The target was Nuclear mitotic apparatus protein 1 from Simiiformes, possibly a single domain of it.

Target sequence: MTIHATRGAALLSWVNSLHVADPVEAILQLQDCSIFIKIIDRIHGTEEGQQILQQPVPERLDFVCSFLQKNRKHPSSPECLVSAQKVLEGSELELAKMTMLLLYHSTVSSKSPRDWEQFEYKIQAELAVILKFVLDHEDGLNLNEDLENFLQKAQGRVGAQENCVVK

Starting nanobody, numbered sequentially along the chain: QVQLQESGGGLVQAGGSLRLSCVASGRNISDDAHVWFRQAPGKERKFVAAIISGLTIYAESVKGRFTISRDNAKNTVHLQMNSLKPEDTAVYYCHSTDSRNGEEYWGKGTQVTVSS

A model of the two together, with the target as the first chain:
């Protein structure tokens, strides 16, 4: 139940480059949502999240989930992007999914991805792959499944097609 | 066999312009994520610009001066470089990633030299 290593590393590098908190070394450290809320404030250019940071984690999570749902490219989609239960249970996959969606929203805002210049080129290339995936699949009917499969997929080993459907 | 070939580099005076092209052969790259990187002498390879579907992303150091674009009919990605500075001197590399399987492709690079 592991995140594709290169993708996880790229997401953490991006988060740490924002300097909104002390650096984190693992995706699970994002579970309390404090960094997510600070990223959302940066996207909006506001301090709205400061009051939310003083609340218990379920309230923080509601704030983040509301942001992700309201800011979907096609908000009429009935699919809920984030499972609060999975986040509270410590799902690294769910946290990585939230992180890649916030990378997308941060990048499409008026803010430049200035943080990208400070990365090694392999991290920069992987961030482009991640953004391409979100852009290609945001309109899809099975977005959650697609995001989860992408985050777990090992390049070259899984190829363009997974043949085993009985798993 | 897939190949990416950069062209359009050269020697230019500060303040001048160049247009780089990256032409692909062996596959259609219209749906790929495309990134231009550059590597200055003695330095690490660094991000310049990306075009990902309709989204364009620029390094802060080139924002407002460089424009990345795609010409799908010619299977080509361009980098228009205006207001060039000596600091832009580098080998510029085209990079493309197949969105279906994640395969990465690199060009061999083209030299850009900006003299003061």
């Amino acid at each position: 139940m592991t995140i594709h290593a290169t993708r996880g590393a790229a997401l953490l590098s991006w988060v740490n480059s924002l300097h909104v908190a002390d650096p984190v070394e693992a995706i699970l450290q994002l579970q309390d949502c404090s960094i997510f809320i600070k990223i959302i404030d940066r996207i909006h250019g506001t301090e709205e999240g400061q009051q939310i940071l003083q609340q218990p984690v379920p309230e923080r999570l509601d704030f983040v989930c509301s942001f992700l749902q309201k800011n979907r490219k096609h908000p009429s989609s009935p699919e809920c992007l984030v499972s609060a239960q999975k986040v509270l249970e410590g799902s690294e996959l769910e946290l990585a999914k939230m992180t890649m969606l916030l990378l997308y929203h941060s990048t499409v805002s008026s803010k430049s991805p200035r943080d990208w210049e400070q990365f090694e080129y392999k991290i920069q290339a992987e961030l482009a792959v991640i953004l391409k995936f979100v852009l290609d699949h945001e309109d899809g009917l099975n977005l959650n499944e697609d995001l989860e499969n992408f985050l777990q997929k090992a390049q070259g080993r899984v190829g363009a097609q997974e043949n085993c459907v009985v798993k | 066999q897939v190949q990416l070939q950069e062209s359009g580099g050269g020697l230019v005076q500060a303040g001048g312009s160049l247009r780089l092209s990256c032409v692909a052969s062996g596959r259609n790259i219209s749906d790929d994520a495309h990134v231009w990187f550059r590597q200055a002498p003695g330095k690490e390879r660094k991000f310049v610009a990306a075009i990902i579907s309709g989204l364009t992303i620029y390094a802060e150091s080139v924002k407002g001066r460089f424009t990345i674009s795609r010409d799908n009919a010619k299977n080509t990605v361009h980098l228009q470089m205006n207001s060039l500075k000596p600091e832009d001197t580098a080998v510029y590399y085209c990079h493309s990633t197949d969105s279906r399987n994640g395969e990465e492709y690199w060009g061999k690079g083209t030299q850009v030299t900006v003299s003061s």

All structures and outcomes here were computed with a model, and none was measured in an experiment.

The first step combined I52R and A59R in CDR2 with E104L in CDR3, and gave a far poorer predicted binder. In the starting design, Ile52 lay against the target's Ala128, Leu131, Lys132 and Leu135, Ala59 rested on target Glu117, and Glu104 sat near the like charge of target Glu126. The variant could not be placed reliably. An arginine may have been ill suited to the largely nonpolar patch beside Lys132, but no substitution was isolated.

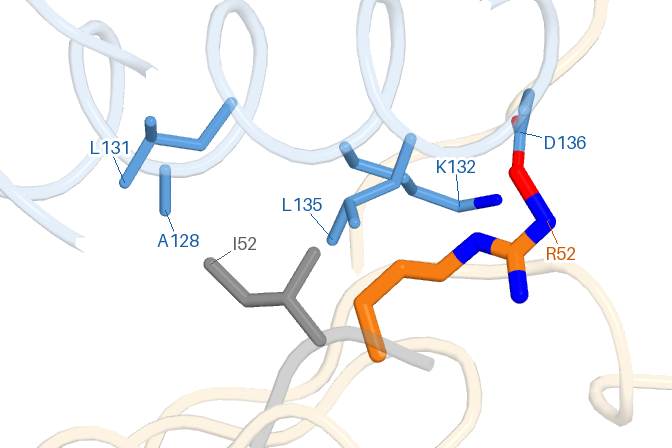
I52R beside target Ala128, Leu131, Lys132, Leu135 and Asp136, with the old side chain in gray, the new one in orange and target residues in blue. The close-ups each come from a single predicted structure, whose polar contacts are dashed; the description keeps to bonds found in a majority of the models.

The second step made I52K, Y58M and A59H, all in CDR2. The modelled interaction got much weaker, and the binding mode became uncertain. Tyr58 had bonded to target Ser112 through its backbone, which methionine could in principle also do. A positive charge at binder position 52 and a larger residue at 59 were the more obvious suspects, though neither was tested separately here.

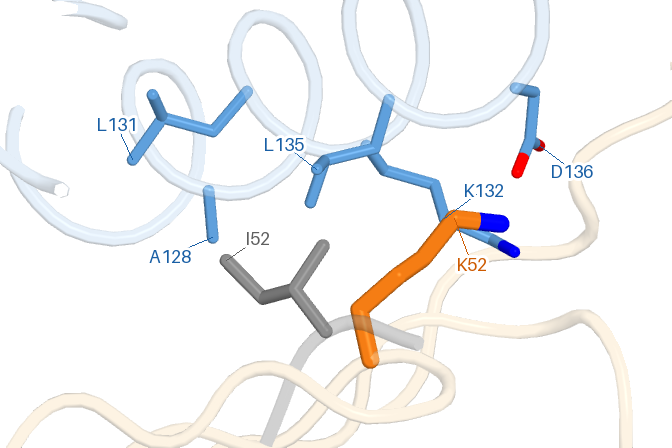
I52K, laid onto the earlier design's pose, near target Ala128, Leu131, Lys132 and Leu135.

With D31Y and A33D in CDR1 and I52M in CDR2, the third step was far inferior by the score. Binder Asp31 had made a backbone hydrogen bond to target Lys132, and Ala33 had packed against the same lysine. An aspartate at 33 might have complemented that charge, and methionine kept position 52 nonpolar, yet no dependable complex emerged. The cause could not be assigned.

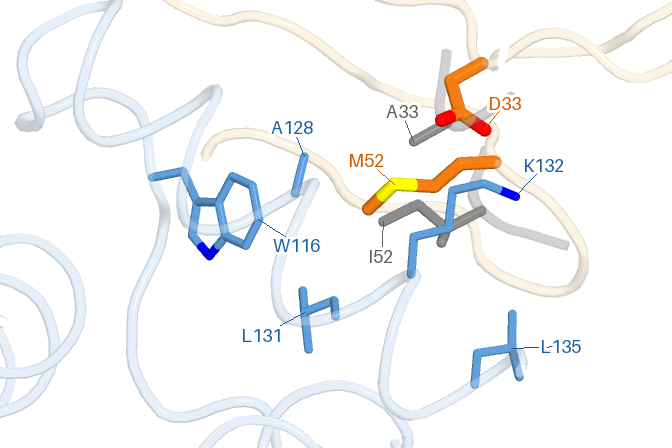
I52M and A33D with target Trp116, Ala128, Leu131, Lys132 and Leu135.

The fourth step, N101T in CDR3, left predicted binding about the same. Neither asparagine nor threonine held a consistent contact with the target, so the exchange of small polar side chains had little to act on. The starting sequence remained the working design.

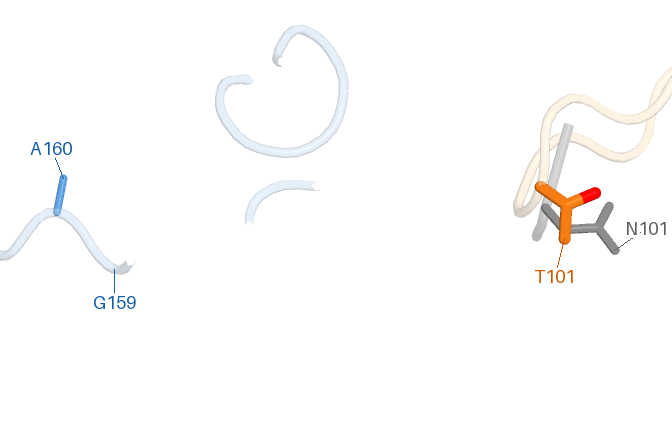
N101T near target Gly159 and Ala160.

In the fifth step, A33L in CDR1 joined S99R and N101F in CDR3, and the nanobody was much less likely to bind, by the model. Its Ala33 and Ser99 had both packed against target Lys132, while Asn101 had no lasting partner. With no trustworthy structure for the variant, crowding around the lysine and repulsion from the new arginine were only possible explanations.

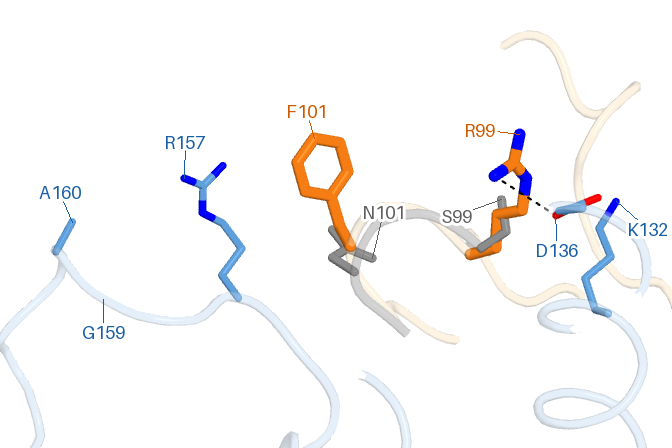
S99R and N101F with target Lys132, Asp136, Arg157, Gly159 and Ala160.

The sixth step introduced V35W in CDR1 with S53I and A59Y in CDR2. This variant was predicted to bind far more weakly and had no well-defined position on the target. Binder Ser53 had hydrogen-bonded to target Lys132 and Asp136, which an isoleucine side chain cannot do. Large rings also replaced Val35, which had grazed target Ala128, and Ala59, beside target Glu117. Lost bonds, added bulk or both could have been responsible.

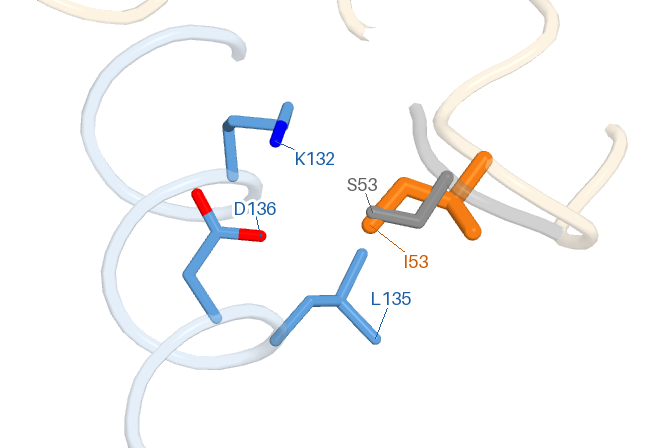
S53I beside target Lys132, Leu135 and Asp136.

T97M in CDR3, the seventh step, was about equal by the score. Methionine packed on target Val129 just as threonine had. The site evidently accepted a longer nonpolar side chain without rewarding it, and the substitution was not kept.

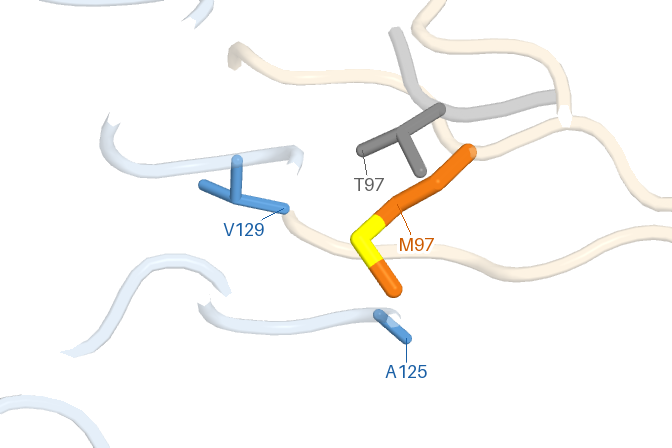
T97M beside target Ala125 and Val129.

The eighth step, S99T in CDR3, produced a better predicted binder. Serine had packed only on target Lys132, whereas threonine reached Val129 as well. Its extra methyl group probably supplied nonpolar contact with the valine while adding little bulk near the lysine. This variant became the working design.

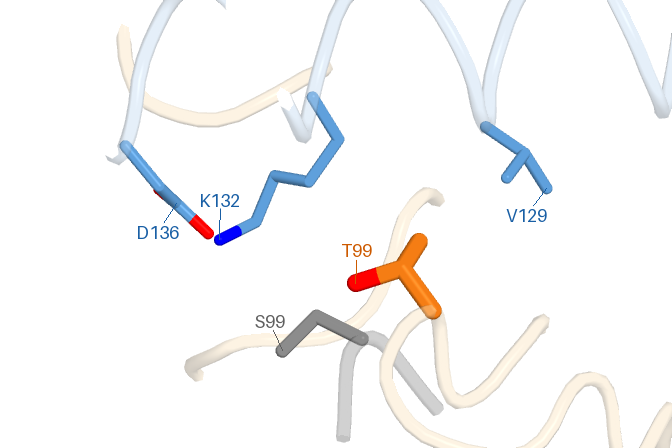
S99T with target Val129, Lys132 and Asp136.

The ninth step combined D32Q in CDR1 with E103N and E104V in CDR3, and the modelled interaction was essentially unchanged. Binder residue 32 brushed target Lys132 before and after. The slight contacts of Glu103 with target Ala160 and of Glu104 with target Tyr121 disappeared. These acidic side chains seemed to contribute little as a group, and the working design stayed as it was.

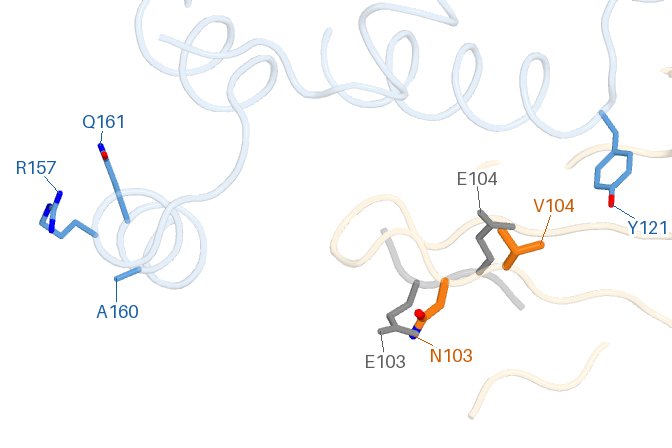
E104V and E103N near target Tyr121, Arg157, Ala160 and Gln161.

The tenth step applied N101T to the design that now carried Thr99, with no appreciable effect on predicted binding. Here binder Asn101 lightly touched target Gly156, Arg157 and Ala160, and threonine did not maintain those contacts. They were apparently dispensable, and the substitution was not adopted.

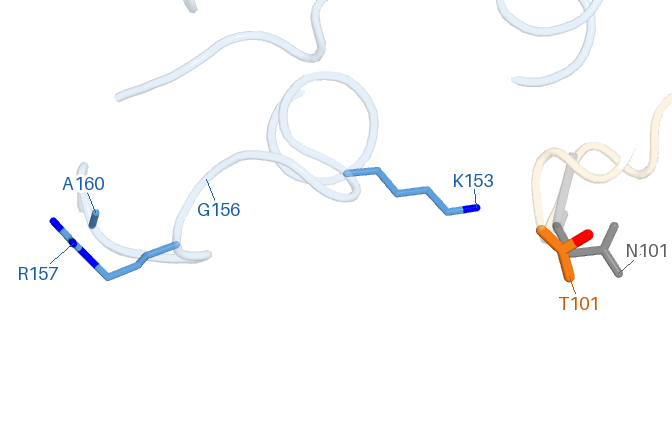
N101T near target Lys153, Gly156, Arg157 and Ala160.

After A59D in CDR2, the eleventh step, the nanobody was predicted to bind much more weakly. Alanine had packed against target Glu117, and the aspartate variant could not be positioned with confidence. Repulsion between neighboring carboxylates was a likely contributor. Because arginine, histidine and tyrosine at this position had also appeared in much poorer predicted binders, limited room may have mattered too, although only aspartate was tested alone.

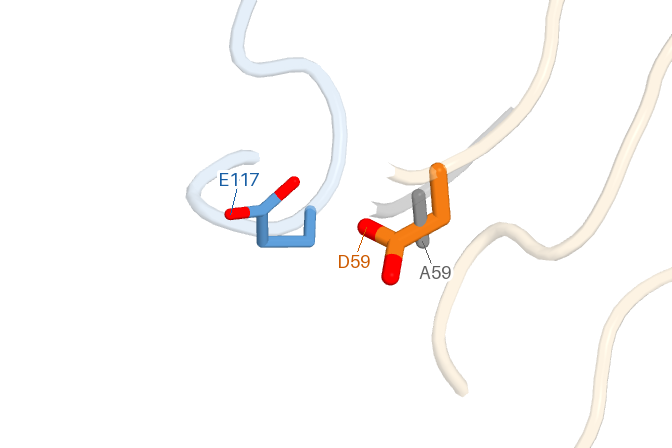
A59D beside target Glu117.

The twelfth step made D32M in CDR1 with N101S and E103D in CDR3, and the variant was about as likely to bind, by the model. Binder Met32 skimmed target Lys132 as aspartate had, while positions 101 and 103 gave up their faint contacts in the target's Gly156 to Ala160 stretch. Binder Ser30 gained a backbone hydrogen bond to Lys132, without net benefit. None of these substitutions was carried forward.

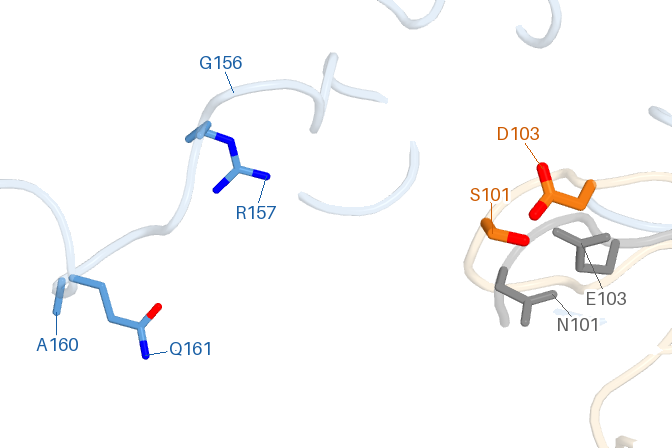
N101S and E103D near target Gly156, Arg157, Ala160 and Gln161.

I57S in CDR2, the thirteenth step, gave a poorer predicted binder. Isoleucine had packed on target Thr107, Arg114 and Trp116. Serine instead touched target Pro113 and hydrogen-bonded to its backbone. Elsewhere, binder Ser53 gained a hydrogen bond to target Lys132, and Glu104 packed on target Ala125. These gains apparently did not repay the loss of a branched nonpolar side chain against the tryptophan and its neighbors.

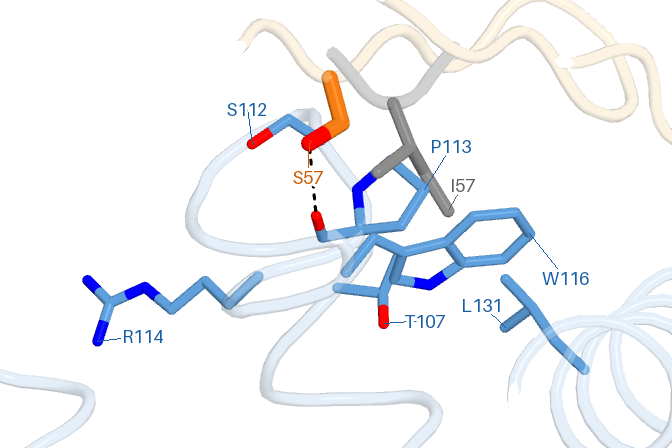
I57S with target Thr107, Ser112, Pro113, Arg114, Trp116 and Leu131.

The fourteenth step placed G26I in CDR1, I52W in CDR2 and G102E in CDR3. The modelled interaction became far weaker, and no credible arrangement of the complex was found. Binder Gly26 had no regular target contact, while Gly102 had made a backbone hydrogen bond to target Arg157. Tryptophan may have been too large for the space Ile52 occupied against target Leu131 and Lys132, but replacing the glycines could also have altered the loops.

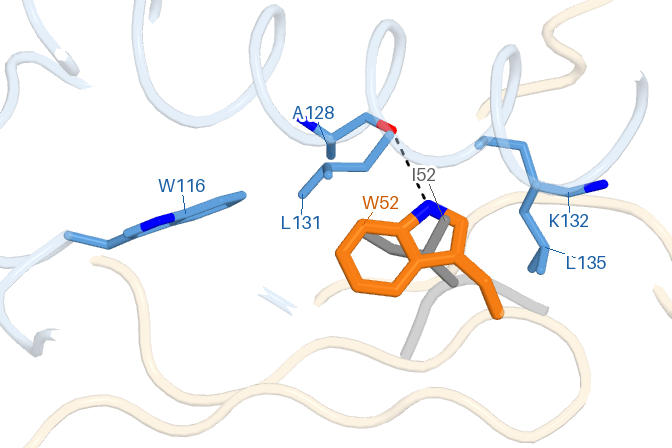
I52W with target Trp116, Ala128, Leu131, Lys132 and Leu135.

With I52A in CDR2, the fifteenth step, the nanobody was predicted to bind far more tightly. Alanine kept contact with target Leu131 and Lys132 but no longer reached Ala128 or Leu135. Meanwhile, binder Ala33 gained packing on target Val129, and both the Ser30 backbone and Ser53 gained hydrogen bonds to Lys132. The smaller residue probably let CDR1 and CDR2 settle more closely against the helix. That reading also fitted the poor predictions for variants carrying arginine, lysine, methionine or tryptophan here, although each of those had other substitutions. I52A entered the working design.

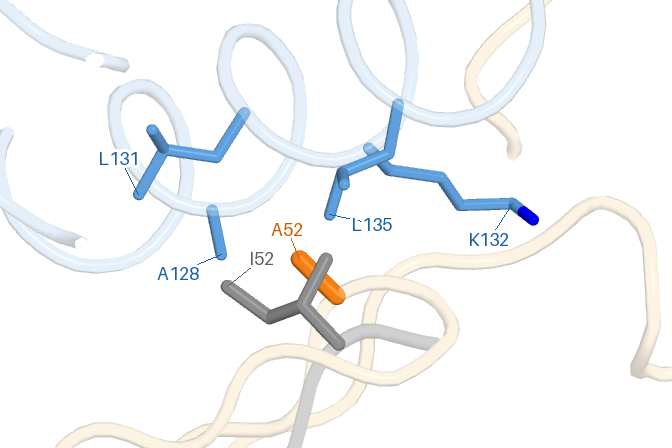
I52A beside target Ala128, Leu131, Lys132 and Leu135.

The sixteenth step combined D32L in CDR1, G54D in CDR2 and N101T in CDR3, and was superior by the score. Binder Leu32 still only grazed target Lys132, Asp54 lost the light contact that glycine had with target Leu135, and position 101 had no stable partner before or after. The hydrogen bond from binder Ser53 to Lys132 also disappeared. The contacts did not explain the gain, and no single substitution could be credited. All three were carried forward.

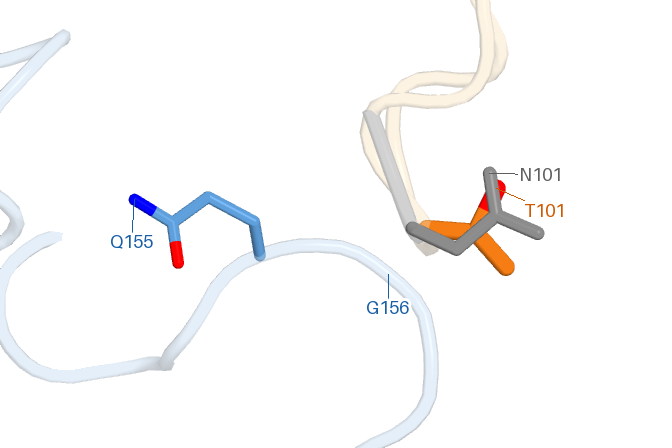
N101T near target Gln155 and Gly156.

L55W in CDR2, the seventeenth step, made the nanobody far less likely to bind, by the model. Leucine had nestled among target Thr107, Val108, Leu131 and Leu135, bridging two helical segments. Tryptophan retained only Val108, and binder Ile57 also lost its packing on Thr107. The broad, rigid ring probably could not fit where leucine had, and displaced the neighboring part of the loop. Leu55 was retained.

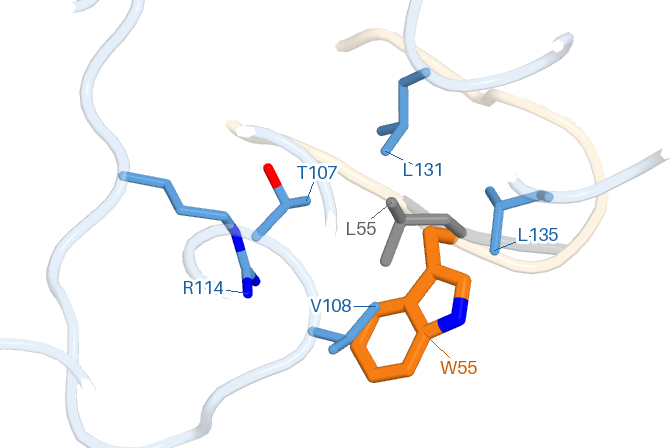
L55W with target Thr107, Val108, Arg114, Leu131 and Leu135.

The eighteenth step, D31Q in CDR1, yielded neither a better nor a poorer predicted binder. Both side chains made only marginal contact with target Lys132. Binder Arg70 no longer sat close to that lysine's like charge, but this brought no evident advantage, and the substitution was not kept.

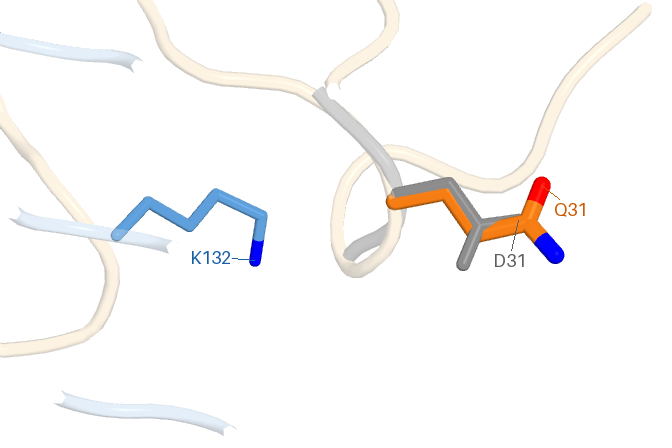
D31Q beside target Lys132.

The best design overall was the one from the sixteenth step, carrying D32L, I52A, G54D, S99T and N101T. It was a far better predicted binder than the starting nanobody, and its interface was modelled with confidence.

Final sequence: QVQLQESGGGLVQAGGSLRLSCVASGRNISDLAHVWFRQAPGKERKFVAAIASDLTIYAESVKGRFTISRDNAKNTVHLQMNSLKPEDTAVYYCHSTDTRTGEEYWGKGTQVTVSS

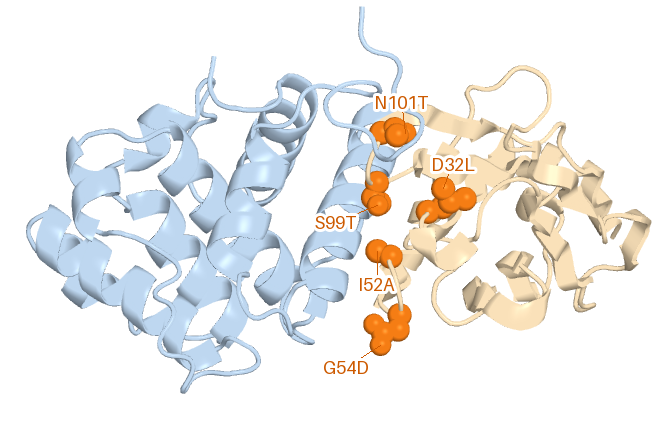
The whole final complex, with the target in pale blue, the binder in pale orange and the side chains that differ from the start as orange spheres.

Overall, the predictions favored a close fit of compact side chains against the target helix running from Tyr121 to Asp136. The binder's Ala33, Ala52 and Thr99 packed around target Lys132, with Ala33 and Thr99 also reaching Val129, as did Thr97. Alanine at 52 gave the largest predicted gain, and threonine was preferred to serine at 99. Medium-sized aliphatic residues suited the adjoining surface: binder Leu55 among target Thr107, Val108, Leu131 and Leu135, and Ile57 against Thr107 and Trp116. Binder position 59, beside target Glu117, appeared to need a small, uncharged residue.

Framework aromatics completed the modelled interface, with Phe37 and Trp106 on target Tyr121 and Phe47 on target Trp116 and Gln124, although these were never varied. Hydrogen bonds linked binder Ser53 to target Asp136 and Ser61 to target Glu117, and the backbones of Ser30 and Thr56 bonded to target Lys132 and Arg114, respectively. Binder Glu104 bonded to target Tyr121 and formed a salt bridge with Lys122, though it had seemed dispensable in an earlier design. Binder positions 31, 32, 101 and 103 tolerated a range of changes.

The predictions argued against tryptophan at binder position 55, serine at 57 and aspartate at 59. Less directly, since the evidence came from combined substitutions, they also disfavored large or positively charged side chains at 33, 52 and 99, where the binder closed around target Lys132.